Side-chain changes in a nanobody against a TonB C-terminal domain

The target was a TonB C-terminal domain-containing protein from Alistipes.

Target sequence: MKEDLPFVSAETLPRFQGQDLNGFRKWVQERIAPSKIVPGSGIPGRVVVSFVIDTTGRLTQIRILQSPDRSLSDEVVRVLKQSPRWEPGRQFDRKVPVKFCIPVDFRQRQQPTKQDRNRD

Starting nanobody, numbered sequentially rather than by an antibody scheme: EVQLVESGGGQVETGGSLRLSCQASGSTSSIFFMAWFRQRPGKEREFVATIRWSSGSTTYGSSVKGRFTISRDNAKSTVYLQMNSLKPEDTAVYYCYAYLDYYLSWGQGTQVTVSS

Backbone model:
């Protein structure tokens, strides 16, 4: 049934260093290490990951829901595991676990060709 | 549209120095990292150095550590690579690489040639 499941919404959502989920997503993006994710023919795209902030503020239960390339999702997981503690979520003054799902985008931009540059 | 503009390549003798620059131009509200890769003749692109934009924390490939220094100028959205004690095996096309907004982007590359 519903017992022990994390909340997907709460009166007070977990906060990351005083920031919302968008602030956390930027923190993740800043910690991506290029040495590990640039294969010769890398596949651009979107990694979609879910995780739970538990009642102690720990980031747990990491699951990759969508990934264009294993090197990208492995890197996202590595960074998530480095997360410091969050402020936990609350419902009626009780700390509750909260599940989040975020995208981390790795789009590729085709570089201008020699012909394209000459057209400028 | 964001473009990466590299400069500073050229020819230098063994033991010499060069300084590469790469500027992110266009609408750049968030730079997450900038980095340098290189492609030596007959080899695949390899990691050279990266700098995390917010903290300035740096990481280097083992073959260049101690000889190359990556740095940034936040106001100009520019990354630099100071290359000292150059060796013939440093001869390569050097590529700027960046993660900004939602994009992983490559520059066009700049040739560095180290003569013996």
């Amino acid at each position: 049934m519903k017992e022990d499941l994390p909340f997907v919404s709460a009166e007070t959502l977990p906060r990351f260093q005083g920031q919302d989920l968008n602030g956390f997503r930027k923190w993740v993006q800043e910690r991506i290490a290029p040495s590990k994710i640039v294969p010769g023919s890398g596949i651009p795209g979107r990694v979609v990951v879910s995780f739970v902030i538990d009642t102690t503020g720990r980031l747990t239960q990491i699951r990759i829901l969508q990934s264009p390339d294993r090197s990208l999702s492995d890197e996202v997981v590595r960074v998530l595991k480095q997360s410091p503690r969050w402020e936990p979520g609350r419902q009626f003054d009780r700390k509750v676990p909260v599940k989040f799902c975020i995208p981390v985008d790795f789009r590729q931009r085709q570089q201008p060709t020699k012909q394209d540059r000459n057209r400028d | 549209e964001v473009q990466l503009v590299e400069s500073g390549g050229g020819q230098v003798e063994t033991g010499g120095s060069l300084r590469l620059s790469c500027q992110a131009s266009g609408s750049t509200s968030s730079i997450f990292f900038m980095a340098w890769f290189r492609q030596r003749p007959g080899k695949e692109r390899e990691f050279v150095a990266t700098i995390r934009w917010s903290s300035g924390s740096t990481t280097y490939g083992s073959s260049v550590k101690g000889r190359f220094t990556i740095s940034r100028d936040n106001a100009k959205s520019t990354v630099y690579l100071q290359m000292n004690s150059l060796k013939p095996e440093d001869t390569a096309v050097y590529y700027c690489y960046a993660y900004l907004d939602y994009y992983l982007s490559w520059g066009q590359g700049t040739q560095v040639t180290v003569s013996s």

All structures and binding effects here were computed, and only experiments could confirm them.

The first variant, F32N, changed a CDR1 phenylalanine that lay against Lys26, Gln29 and Glu30 on a target helix. It was expected to reduce affinity sharply compared with the starting sequence. No reliable binding pose emerged, perhaps because a small polar amide could not cover the helix surface as the ring had.

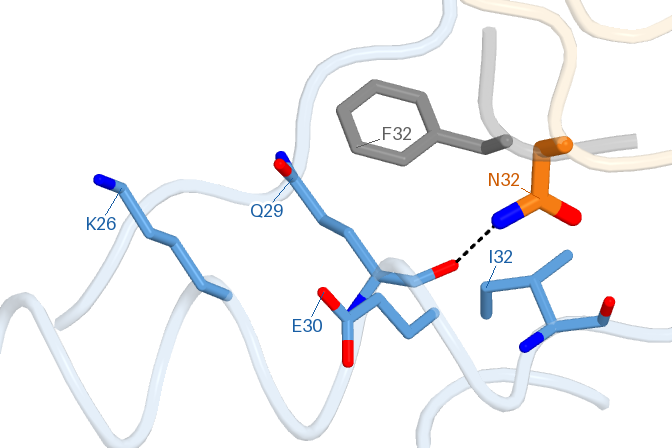
F32N near target Lys26, Gln29, Glu30 and Ile32, with the old side chain in gray, the new one in orange and target residues in blue. Here and below, any dashes link polar atoms that lie close in one sampled model; the description keeps to bonds found in a majority of the models.

L100A shortened a CDR3 leucine that had no steady contact with the target. This substitution was expected to enhance affinity, and the variant became the parent sequence, the base for further changes. Ala100 made no steady contact either. Elsewhere, nanobody Phe37 reached target Pro39, while nanobody Arg52 no longer held its positive charge close to target Arg31, and nanobody Ser54 lost a hydrogen bond to target Glu30. Any benefit was probably indirect, perhaps through how the loop settled.

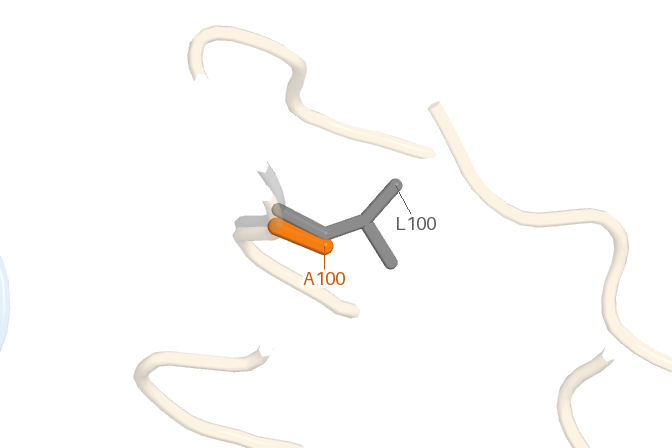
L100A, with no target residue close enough to be shown.

Y97W enlarged a CDR3 tyrosine that rested against target Pro34. A large loss of affinity was expected relative to the parent sequence, and the complex could not be modelled with confidence. Aromatic rings often fit well against proline, but tryptophan may have been the wrong shape for a spot where several nanobody side chains converged.

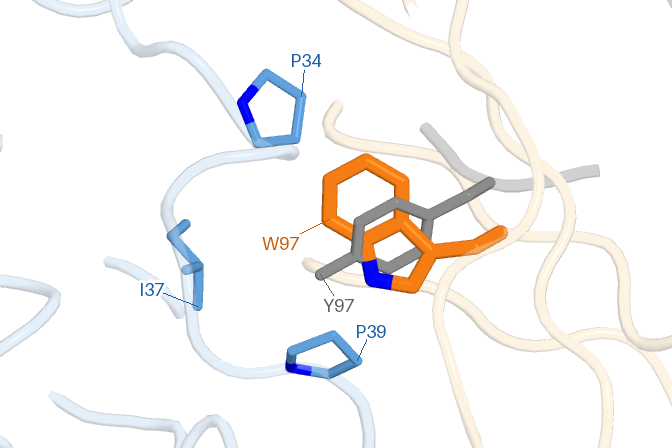
Y97W beside target Pro34, Ile37 and Pro39.

F32Y added a hydroxyl to the CDR1 ring that touched target Lys26, Gln29 and Glu30. Expected affinity was about unchanged, so the parent sequence kept Phe32. The tyrosine stayed against Gln29 and Glu30 and formed a hydrogen bond to Gln29, but lost touch with Lys26. Nanobody Arg52 also gained a hydrogen bond to the backbone of target Arg31. Set beside F32N, this suggested that the ring mattered more than an added polar bond.

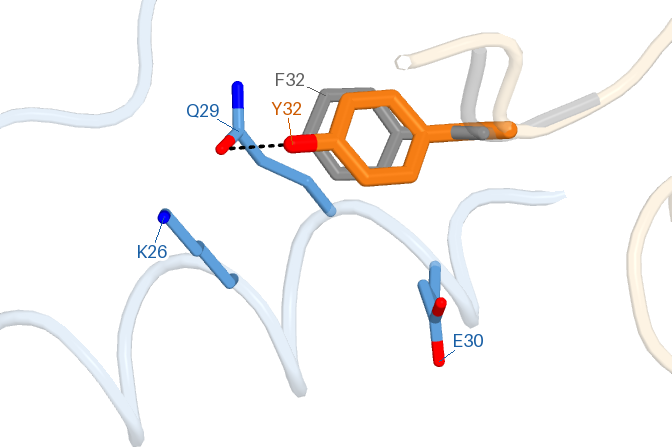
F32Y with target Lys26, Gln29 and Glu30.

Y99G removed a CDR3 side chain that bridged two parts of the target. Tyr99 touched target Gln29, Ile32 and Phe106, and formed hydrogen bonds to Gln29 and the backbone of Asp105. The substitution was expected to reduce affinity greatly and left no dependable pose. Glycine could supply neither the ring nor the hydroxyl, and may also have loosened the loop.

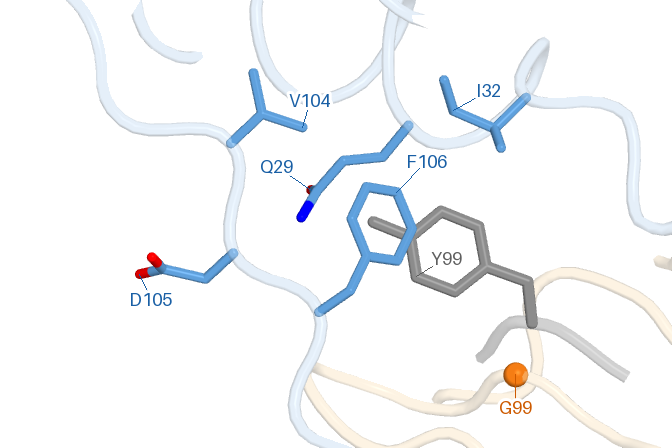
Y99G among target Gln29, Ile32, Val104, Asp105 and Phe106.

Y99F took only the hydroxyl from the same tyrosine, the group able to bond with target Gln29 and the Asp105 backbone. Here too a steep fall in affinity was expected, and no convincing complex formed in the model. Since the ring remained, the result pointed to the hydroxyl as a key part of this anchor.

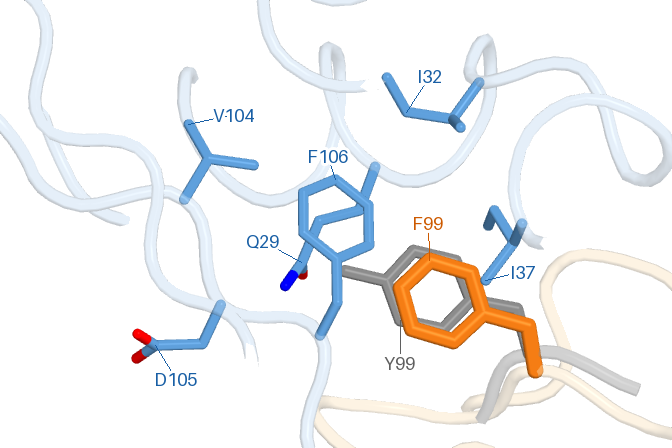
Y99F with target Gln29, Ile32, Ile37, Val104, Asp105 and Phe106.

Y97V replaced the tyrosine next to target Pro34 with a short, branched side chain. This was expected to reduce affinity substantially, and the nanobody's placement became uncertain. With both a larger and a smaller hydrophobic residue faring poorly, the position seemed to call for tyrosine's particular shape or chemistry.

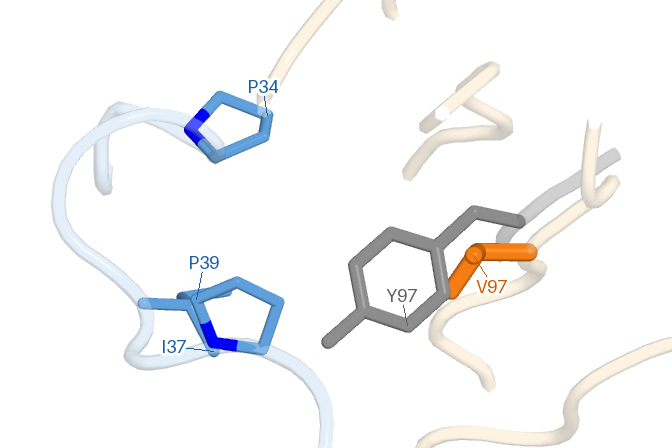
Y97V near target Pro34, Ile37 and Pro39.

A35E put a longer, charged side chain in place of a CDR1 alanine that also touched target Pro34. The expected result was a severe reduction in affinity, with no trustworthy pose. A glutamate there would probably crowd the proline and bury a charge among nonpolar groups, though this variant could not separate size from charge.

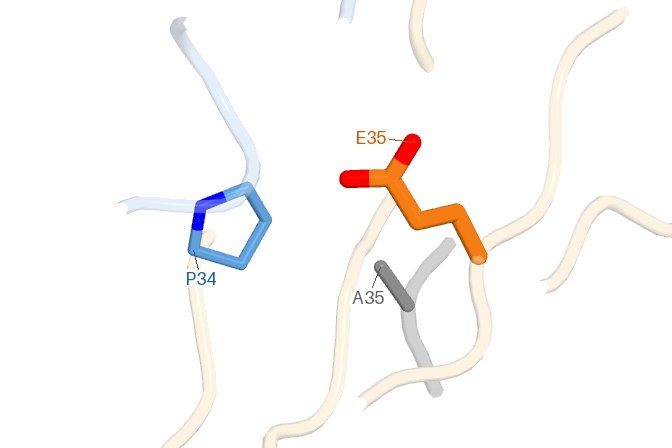
A35E next to target Pro34.

R52H changed a CDR2 arginine that, in the parent sequence, leaned against target Arg31. Affinity was expected to drop steeply. The model settled on no clear binding arrangement, and the arginine's modest contact did not explain so large an effect.

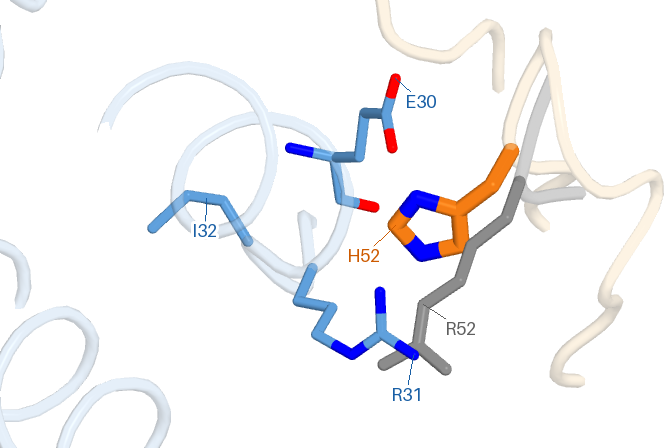
R52H with target Glu30, Arg31 and Ile32.

Y102D replaced a CDR3 tyrosine that touched target Gln29, Asp105 and Arg107 and made a backbone-to-backbone hydrogen bond with Arg107. The variant was expected to enhance affinity and became the parent sequence, now carrying L100A/Y102D. Asp102 formed a salt bridge with target Arg25 and a hydrogen bond to Gln29, while keeping the backbone bond and the contact with Asp105. These new polar interactions apparently outweighed the nearby negative charge of Asp105. Elsewhere, nanobody Phe37 traded target Pro39 for Val38, nanobody Ser54 gained a backbone hydrogen bond to target Glu30, and nanobody Arg52 again came near the charge of target Arg31.

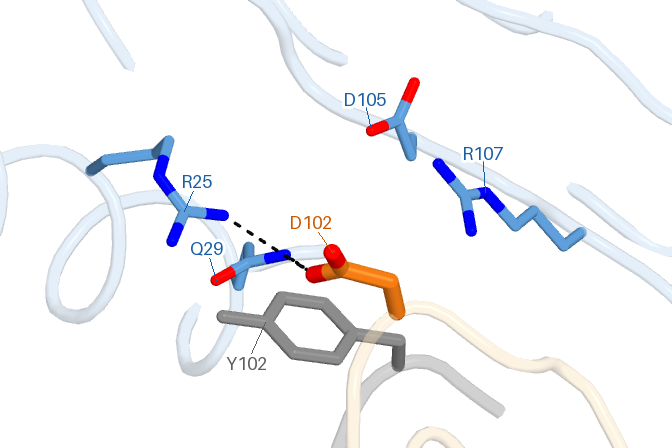
Y102D among target Arg25, Gln29, Asp105 and Arg107.

D101E lengthened an acidic CDR3 residue that had no lasting contact with the target. Enhanced affinity was expected, so the parent sequence became L100A/D101E/Y102D. Glu101 likewise stayed clear of the target, and the contacts offered no explanation. A change in the loop's preferred shape was one possibility.

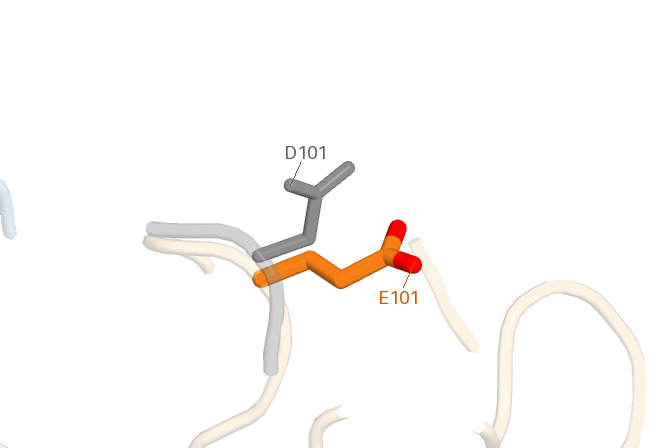
D101E, with no target residue near enough to be drawn.

Y103R altered a CDR3 tyrosine that lay along target Arg107 and Arg109 and formed a hydrogen bond to Arg109. It was expected to reduce affinity relative to the new parent sequence. The incoming arginine still touched Arg107 but lost Arg109. Adding a positive charge beside these positively charged target residues was the likely drawback.

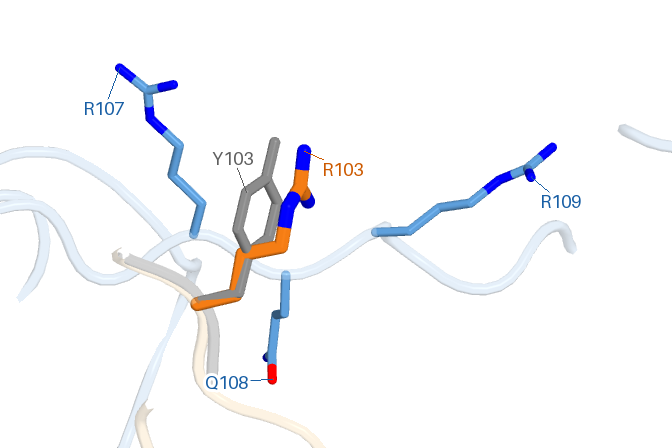
Y103R beside target Arg107, Gln108 and Arg109.

Y103E placed a negative charge at the same position, replacing the ring that met target Arg107 and Arg109. Little change in affinity was expected, and Tyr103 stayed. The glutamate only grazed those arginines, although new backbone hydrogen bonds appeared from nanobody Trp53 to target Glu30 and from nanobody Glu101 to target Arg107. Those bonds and a compatible charge may have offset the missing ring.

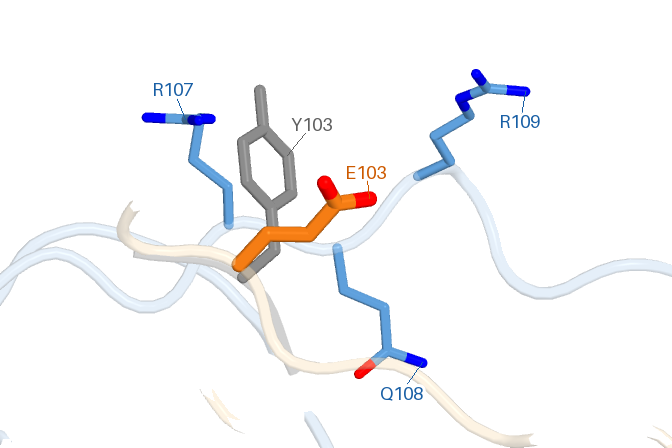
Y103E beside target Arg107, Gln108 and Arg109.

Y99G came up again, this time in the L100A/D101E/Y102D background, removing the tyrosine that linked target Gln29 and Ile32 with Asp105 and Phe106. As before, it was expected to reduce affinity drastically, and no credible pose was found. The changes just along the loop evidently could not stand in for Tyr99.

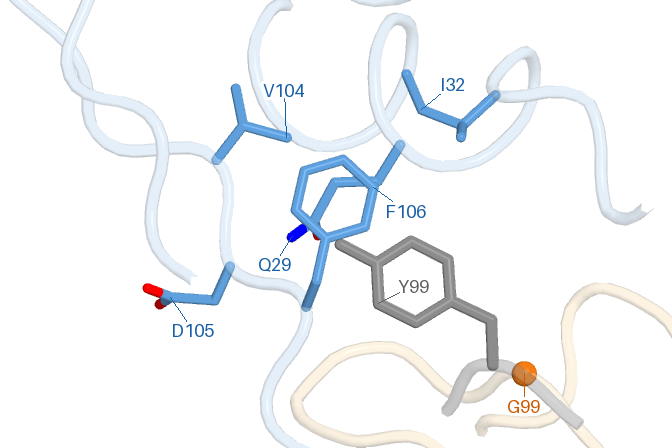
Y99G in the updated parent sequence, with target Gln29, Ile32, Val104, Asp105 and Phe106.

F32E swapped the CDR1 ring lying over target Lys26, Gln29 and Glu30 for an acid. A major loss of affinity was expected, and the binding geometry was left unresolved. Glutamate might have paired with Lys26, but it could also have been repelled by Glu30. Like asparagine, it lacked the flat surface that phenylalanine and tyrosine shared.

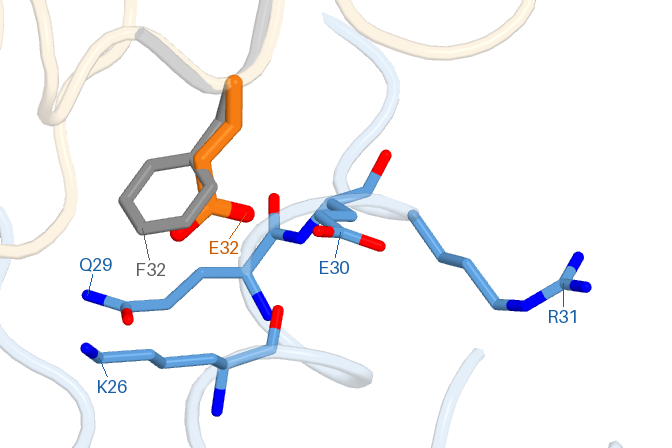
F32E laid onto the earlier design's pose, with target Lys26, Gln29, Glu30 and Arg31.

R52F replaced the CDR2 arginine, which by now formed hydrogen bonds to the backbone of target Glu30, Arg31 and Ile32, touched Arg31 and sat near the like charge of target Arg78. The substitution was expected to leave affinity much the same and was not carried forward. Phe52 gave up those interactions and met target Ala33 instead, while nanobody Ser54 came to rest against target Glu30. New nonpolar contact and less repulsion may have balanced the lost bonds. Why histidine had fared so differently remained unclear, though it was tried in an earlier parent sequence.

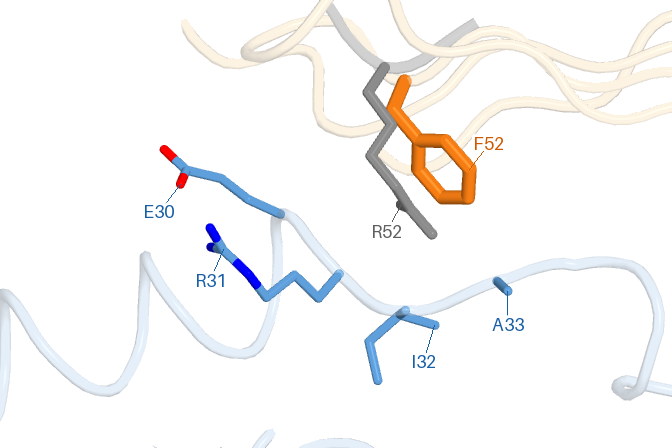
R52F near target Glu30, Arg31, Ile32 and Ala33.

F33Y added a hydroxyl to a CDR1 phenylalanine that sat against target Ile32 and Pro34. This was expected to reduce affinity markedly, and the parent sequence was retained. Tyr33 kept the same partners, and nanobody Phe47 gained contact with Pro34, but nanobody Ala35 lost Pro34 and nanobody Leu104 lost target Ile37. The hydroxyl, which found no bonding partner on the target, may have nudged a tightly fitted nonpolar patch out of register.

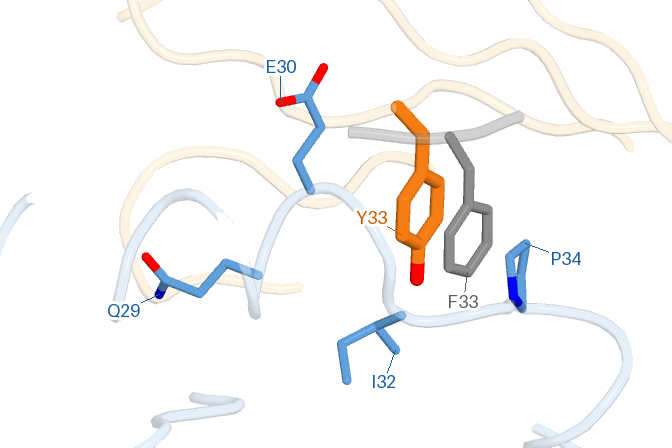
F33Y with target Gln29, Glu30, Ile32 and Pro34.

The best design overall was L100A/D101E/Y102D. Together, these neighboring CDR3 substitutions were expected to enhance affinity greatly over the starting nanobody, and the interface was modelled with confidence.

Final sequence: EVQLVESGGGQVETGGSLRLSCQASGSTSSIFFMAWFRQRPGKEREFVATIRWSSGSTTYGSSVKGRFTISRDNAKSTVYLQMNSLKPEDTAVYYCYAYAEDYLSWGQGTQVTVSS

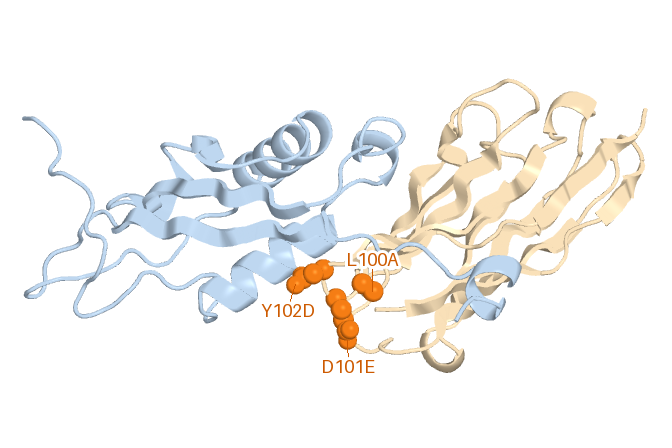
The whole final complex, with the target in pale blue, the nanobody in pale orange and the side chains that differ from the start as orange spheres.

The predictions favored a close, largely nonpolar fit around target Pro34, supplied by nanobody Phe33, Ala35, Phe37, Thr50 and Tyr97. Within that group, they preferred phenylalanine without an added hydroxyl at 33, a small uncharged residue at 35 and tyrosine at 97. They also favored an aromatic ring at nanobody position 32 over the helix bearing target Gln29 and Glu30, and tyrosine, hydroxyl included, at 99 to join that helix to the target strand at Asp105 and Phe106.

Along that strand, the favored design used the backbones of nanobody residues 102 and 104 to bond with target Arg107, while Leu104, never varied, covered target Ile37 and Phe106. Aspartate was preferred at nanobody position 102, within reach of target Arg25 and Gln29, with alanine at 100 and glutamate at 101 despite their lack of steady contact. Position 103 accepted tyrosine or glutamate, and position 52 arginine or phenylalanine. The predictions argued against histidine at 52, a positive charge facing target Arg107 and Arg109, loss of the ring at 32, and disturbing Tyr99 or the fit around target Pro34.